The target is a glyoxalase-like domain-containing protein from Entotheonella.

Target sequence: MPFELDHVLICTHVDAPEADRLVNFGLTEGPSNVHPGQGTANRRFFFHNAMLECFWVHTPEEARNATTRPTHLWPRWQGRGGETSPFAICLRPQSPQTDIIPFPTWPYRPAYVPGPMVIHMGENASVVTEPLLFYNALGGRPDQSDSPPPLDHPMGFREVTSLRLHSPEPSPASPTLQDALQTGVFTLHTDTEYWIEVGFNQERQGKTMDFRPALPLVFCW

Starting nanobody, numbered sequentially: QVQLVESGGGLVQAGGSLRLSCAASGRTDSINYIGWFRQAPGKERDIVAAILKVFGSTYYADSVKGRFTISRDNAKNTVYLQMNSLKPEDTAVYYCNALYYDEEEKKVYESWGQGTQVTVSS

Structure prediction before any mutation:
Amino acid sequence: MPFELDHVLICTHVDAPEADRLVNFGLTEGPSNVHPGQGTANRRFFFHNAMLECFWVHTPEEARNATTRPTHLWPRWQGRGGETSPFAICLRPQSPQTDIIPFPTWPYRPAYVPGPMVIHMGENASVVTEPLLFYNALGGRPDQSDSPPPLDHPMGFREVTSLRLHSPEPSPASPTLQDALQTGVFTLHTDTEYWIEVGFNQERQGKTMDFRPALPLVFCW
Amino acid sequence: QVQLVESGGGLVQAGGSLRLSCAASGRTDSINYIGWFRQAPGKERDIVAAILKVFGSTYYADSVKGRFTISRDNAKNTVYLQMNSLKPEDTAVYYCNALYYDEEEKKVYESWGQGTQVTVSS
Repeated sequence: MPFELDHVLICTHVDAPEADRLVNFGLTEGPSNVHPGQGTANRRFFFHNAMLECFWVHTPEEARNATTRPTHLWPRWQGRGGETSPFAICLRPQSPQTDIIPFPTWPYRPAYVPGPMVIHMGENASVVTEPLLFYNALGGRPDQSDSPPPLDHPMGFREVTSLRLHSPEPSPASPTLQDALQTGVFTLHTDTEYWIEVGFNQERQGKTMDFRPALPLVFCW
Repeated sequence: QVQLVESGGGLVQAGGSLRLSCAASGRTDSINYIGWFRQAPGKERDIVAAILKVFGSTYYADSVKGRFTISRDNAKNTVYLQMNSLKPEDTAVYYCNALYYDEEEKKVYESWGQGTQVTVSS
């Protein structure tokens, strides 16, 4: 509980044509990002409390350079078809007074972040069968931004209320993943493939939408 | 190319307020972050506050938290630094800084404004 989901990331093909499935389903797309020096970019969908990111590598040389290589984004993206976890999970503090980080991290200093600032990357980055974990100490709810992205979706999706990660690799989880699971922000389940369930609005309607195989993603609401 | 022009500096008594503006022009859609640094006489240039596109979040140096607020007007391509409860230690040249990506050259560039002087008298 002193931590919340900031966003979930899914590796896609270049330019995320898979995100068209989300648009066709009816989600309102928010602004995209490019990560200069890291060789990656995204398409994003914002909810009141969290964001869903469709992510790809467009410049392998940058994804493999000395700064980026310790994140293992390159092998993770290459193996997204089933050899590696295609997911990343970013947590944030519930309160600005929270000054602890919920799992072991190392300081990542990419070119697109100013000088003394870091992204807190999980020490499990090299365990590519686990989701990539990172922590945004400055993170907040999209609906509390000074300049909020589009948050209104026609089907009424407002908040992400559950996140269930399915993975073919059983226990034991790394110490980093164990600590992240202890936050209760997401759960881990053994299955034959990698996929993720995202629940909205306490799942009160009992509805689902399965985007597989195009995206390893199921919506529940 | 991104050009940055600061304004709003001046002389103010301790406890007073100033608002700095940074007007961005050129290829502003390529800006990855934008923010403020300051340099006091004889010291290195230090970050004060920034808006990070990646997470949609703001950064504040510990020395200014609770007193300074960074904000953005996307329609005007302008970033503001509201500085309240100013102290003599805040005396410095304040620089606007942006990092942007040139997709054609596939290179990261950094732009700095000319600087604006803030002087806080005791």

All structures and binding effects here are computed predictions rather than measurements.

What do Tyr33Phe, Leu99Val and Tyr101Trp do to the nanobody? Predicted binding is sharply reduced. In the parent, Tyr33 in CDR1 packs against target Val113 and Pro114, while in CDR3, Leu99 meets target Tyr112 and Tyr101 meets target Val34 and Pro36. The candidate has no reliable pose, so no single substitution can be blamed.

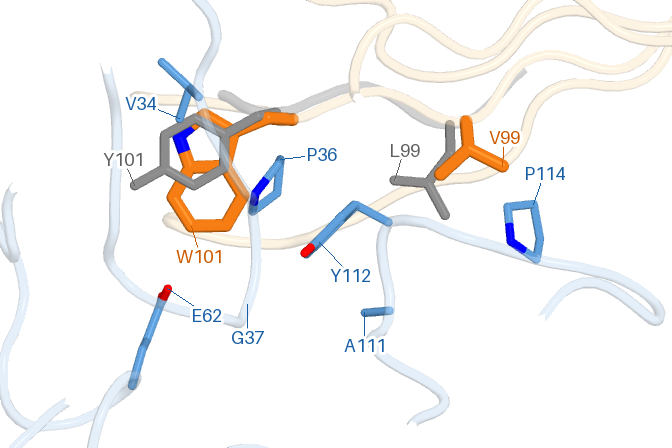
Tyr101Trp and Leu99Val, old side chains gray and new ones orange, with target residues including Val34, Pro36 and Tyr112 in blue. Only one of the repeated predictions is pictured each time, with dashes for its possible hydrogen bonds; a bond that most other predictions lack is treated as absent in the text.

How do Phe55Arg and Tyr59Met fare in CDR2? They are predicted to be strongly deleterious, leaving the pose uncertain. The parent's Phe55 lies against target His7, Ile119, Phe134 and Asn136, and its Tyr59 against target Met117 and Leu138. Losing both rings and adding a charge may suit these largely nonpolar surfaces poorly.

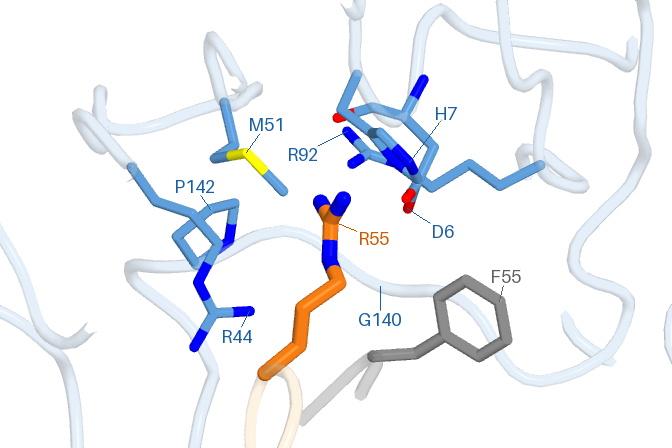
Phe55Arg laid onto the parent's pose, with target Asp6, His7 and Arg44.

What about Lys53Ala, Phe55Met and Thr58Ile? Predicted binding is essentially unchanged, and the parent stays. Ala53 only grazes target Asn33, which the lysine packed against, and Met55 keeps just a light touch on target Asn136. Residue 58 brushes target Leu138 either way. The contacts don't explain why so much lost packing costs so little.

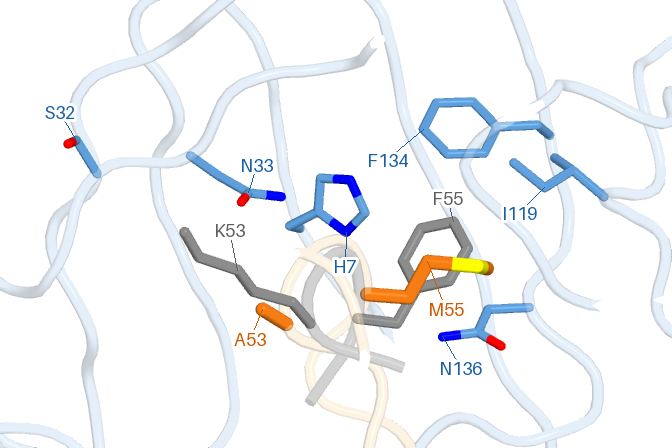
Phe55Met and Lys53Ala, with target His7, Asn33, Phe134 and Asn136.

What happens with Tyr33Ser and Val54Ala? Predicted binding is reduced, and no dependable pose emerges. Besides removing Tyr33's ring, the pair trims Val54, which packs on target Tyr112 and hydrogen-bonds through its backbone to target Arg44. The smaller side chains probably cover the target's 112–114 loop less well.

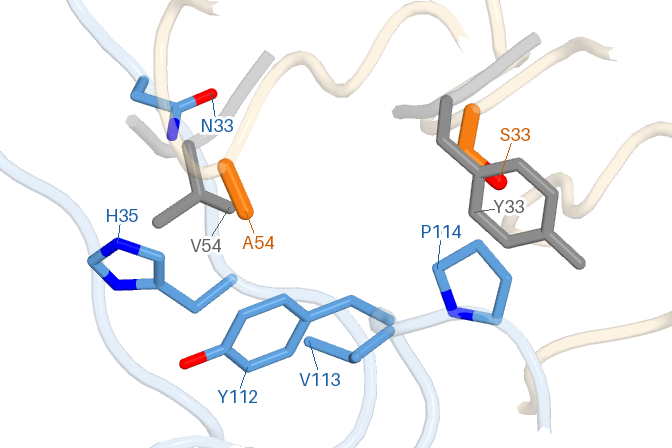
Val54Ala and Tyr33Ser, with target Tyr112, Val113 and Pro114.

How does Tyr59His do alone? It is predicted to be highly deleterious. The candidate cannot be placed with confidence, but histidine is smaller and more polar than tyrosine, and plausibly a poorer partner for the target's hydrophobic Met117 and Leu138.

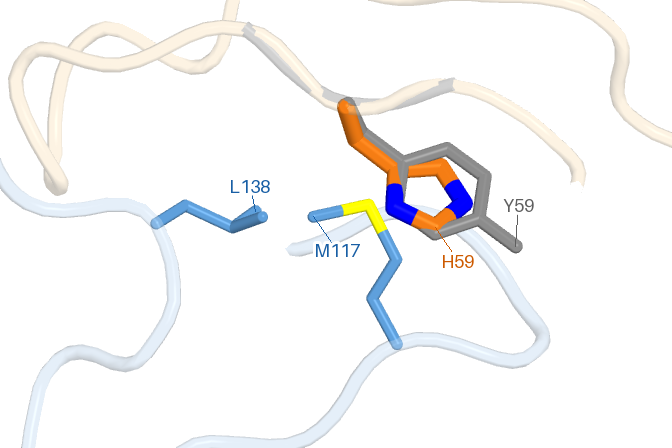
Tyr59His laid onto the parent's pose, with target Met117 and Leu138.

What follows from Leu52Asn, Phe55Ile and Ser57Asp? Predicted binding is greatly reduced, with no trustworthy pose. In the parent, Leu52 rests on target Pro114 and Met117, and Ser57 on target Leu138. An amide and a carboxylate may be costly to bury there, although losing Phe55's ring could also contribute.

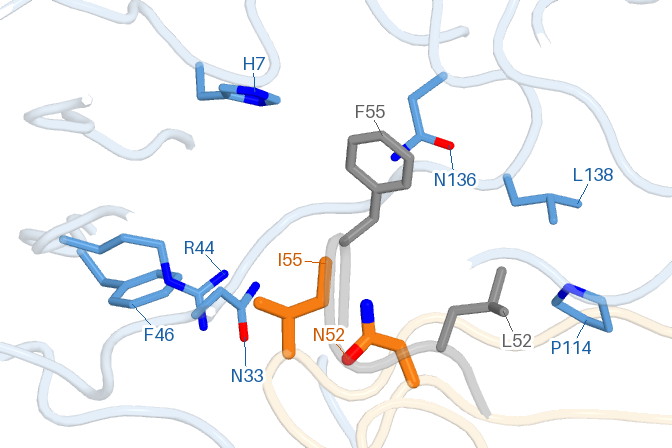
Phe55Ile and Leu52Asn laid onto the parent's pose, with target His7, Pro114 and Asn136.

And Thr58Pro, in CDR2? Predicted binding is greatly improved, and this candidate becomes the parent. Like threonine, the proline hardly reaches target Leu138. Elsewhere, though, the binder's Phe55 gains packing on target Val113, Met117 and Leu138, while its framework Ile47 leaves target Pro114 and Pro116. Proline restricts the backbone, so it may act indirectly by holding CDR2 in a shape that seats Phe55 better.

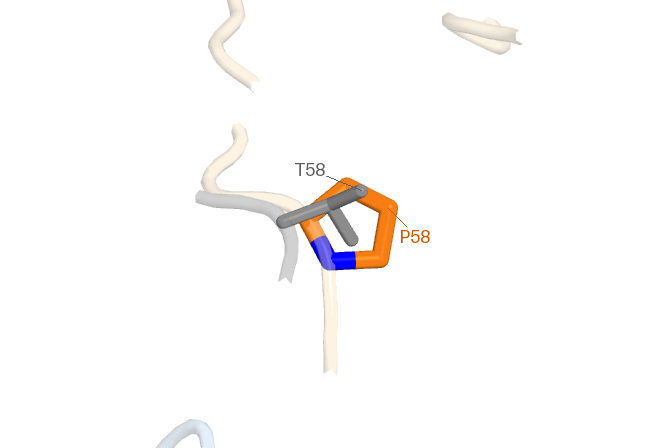
Thr58Pro, with no target residue close enough to be drawn.

What do Leu52Val, Phe55Ile and Val108Met make of this parent? They are predicted to be strongly deleterious. Val52 adds target Val113 and Pro114 to its Met117 contact, and CDR3's Met108 reaches target Ala111 as well as Pro36. But Ile55 retains only target Met117 and Leu138, giving up Val113, Ile119 and Asn136. The binder's Gly56 and Ser57 also lose hydrogen bonds to the backbone of target Leu138 and Gly139, respectively. These losses seem to outweigh the gains.

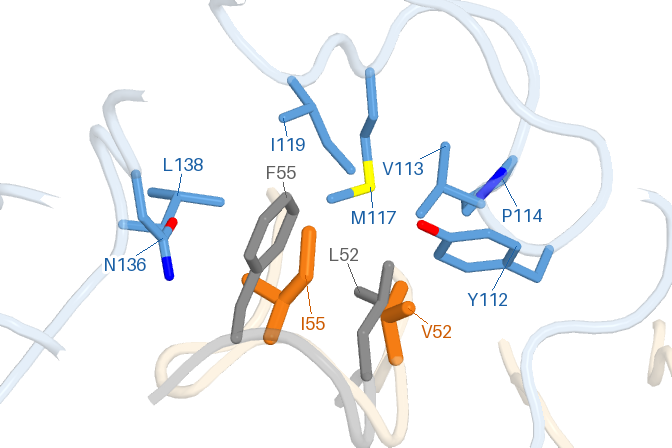
Phe55Ile and Leu52Val, with target Val113, Met117, Ile119 and Leu138.

What is the effect of Lys53Thr? Predicted binding is reduced. Threonine hydrogen-bonds to target Asn33 where lysine packed against it, and the binder's Ile47 regains target Pro116. Since alanine was tolerated here in an earlier combination, lost length is an incomplete explanation, and the contacts leave the cause open.

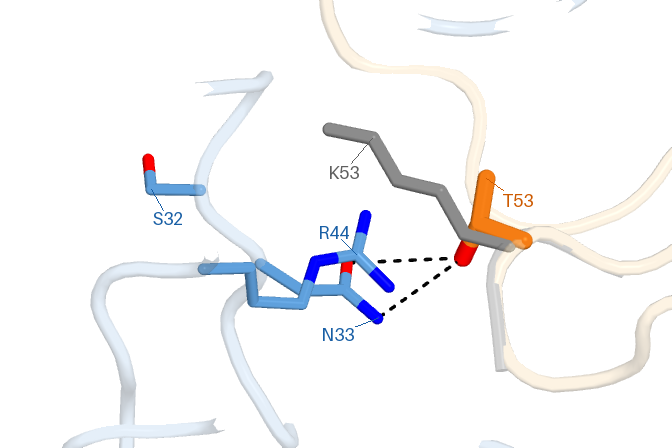
Lys53Thr, with target Ser32, Asn33 and Arg44.

How do Tyr33Val, Phe55Met and Gly56Ala work together? Predicted binding is heavily reduced, and the pose is unresolved. The candidate gives up Tyr33's ring against target Pro114 and Phe55's ring in its hydrophobic patch, while altering Gly56, whose backbone bonds to that of target Leu138. Their separate effects cannot be untangled.

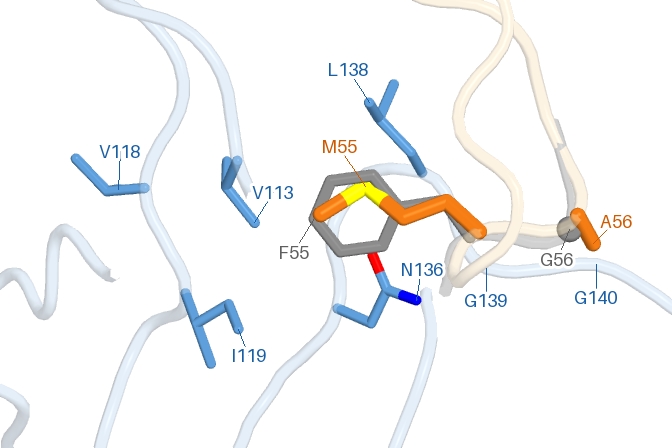
Phe55Met and Gly56Ala, with target Val113, Ile119 and Leu138.

What about Phe55Ala with Pro58Ala? The pair is predicted to be severely deleterious and yields no convincing pose. A methyl group is unlikely to span target Val113, Met117, Ile119 and Leu138 as the ring does, and any backbone restraint from Pro58 goes too.

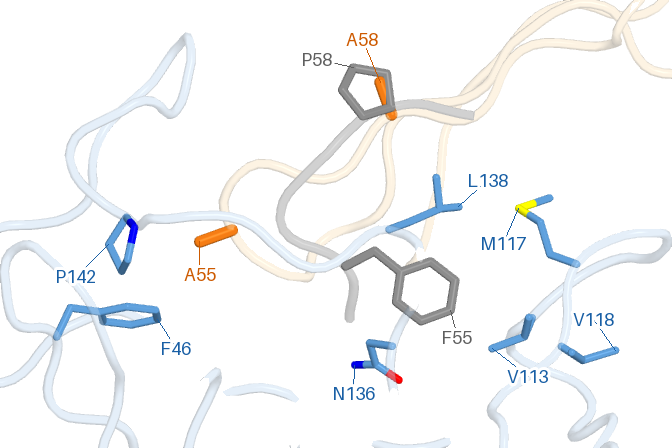
Phe55Ala and Pro58Ala laid onto the parent's pose, with target Val113, Met117 and Leu138.

Where does Leu52Phe lead? Predicted binding is reduced. The ring keeps leucine's contact with target Met117 and adds target Pro114, so lost packing is not the evident cause. A rigid aromatic may simply fit this spot less comfortably.

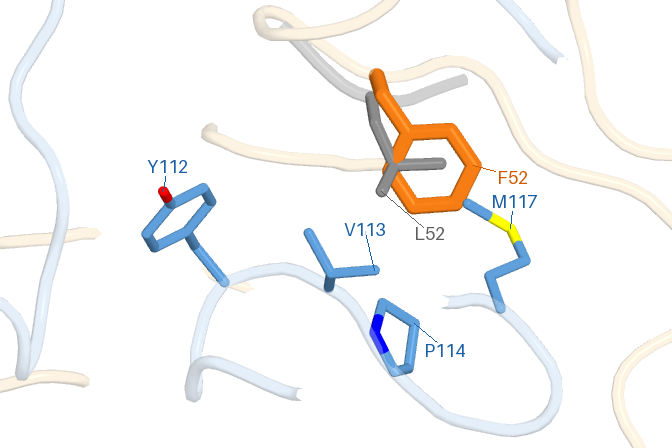
Leu52Phe, with target Pro114 and Met117.

How do Ser57Arg and Val108Pro fare? They are predicted to be beneficial, and both pass into the new parent. Arg57 preserves serine's interactions with target Leu138 and Gly139, then adds packing on target Pro96 and a hydrogen bond to the backbone of target Ala137. Pro108 sits on target Pro36 as valine did, and the binder's Tyr33 picks up target Tyr112. Arginine's reach and hydrogen-bond donors offer a likely explanation, but neither substitution is tested alone.

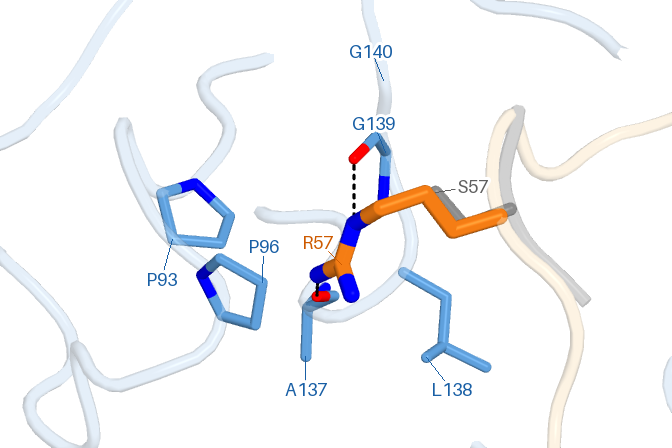
Ser57Arg, with target Pro96, Ala137, Leu138 and Gly139.

What comes of Asn32Val, Gly56Ile and Glu110Asn? Predicted binding is improved, and all three are kept. Val32 in CDR1 stays on target Pro36 but gives up hydrogen bonds to target Asn33 and Val34. Ile56 trades glycine's backbone bond with target Leu138 for packing on target Gly140, Arg141, Pro142 and Ser145. Residue 110 in CDR3 makes no lasting contact in either form. Nearby, the binder's Lys53 gains a backbone hydrogen bond to target Arg44, and its Arg57 now packs on target Gly139 and Gly140, losing the bond to Gly139. The newly covered surface may drive the gain, though the credit cannot be divided.

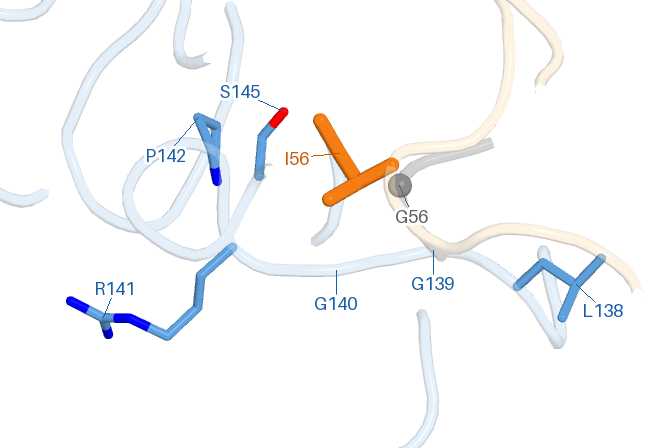
Gly56Ile, with target Gly140, Arg141, Pro142 and Ser145.

That candidate is the best overall, with a confidently modelled interface and predicted binding greatly improved over the start. It carries Asn32Val, Gly56Ile, Ser57Arg, Thr58Pro, Val108Pro and Glu110Asn.

Final nanobody: QVQLVESGGGLVQAGGSLRLSCAASGRTDSIVYIGWFRQAPGKERDIVAAILKVFIRPYYADSVKGRFTISRDNAKNTVYLQMNSLKPEDTAVYYCNALYYDEEEKKPYNSWGQGTQVTVSS

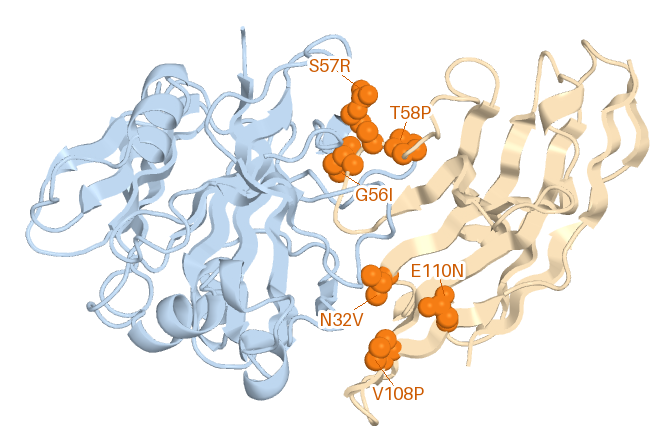
The whole final complex, target pale blue and binder pale orange, with side chains that differ from the start as orange spheres.

For this target, the predictions favor an interface led by CDR2. Binder Leu52, Phe55 and Tyr59 supply hydrophobic and aromatic packing around target Val113, Met117, Ile119 and Leu138, apparently supported by proline at 58. A branched nonpolar side chain at 56 and a long hydrogen-bond donor at 57 extend the contact along the target's 138–145 stretch, though each is favored only in combination. Binder Tyr33 and Val54 cover target Tyr112, while Val32, Tyr101 and Pro108 gather around target Pro36.

The predictions argue against histidine at binder position 59, phenylalanine at 52 and threonine at 53, each deleterious alone. Replacing Tyr33 or Phe55 also looks risky: every such combination reduces predicted binding, apart from one neutral candidate with Met55. Extra contacts are no guarantee of a predicted gain, and a residue that scarcely meets the target can matter greatly.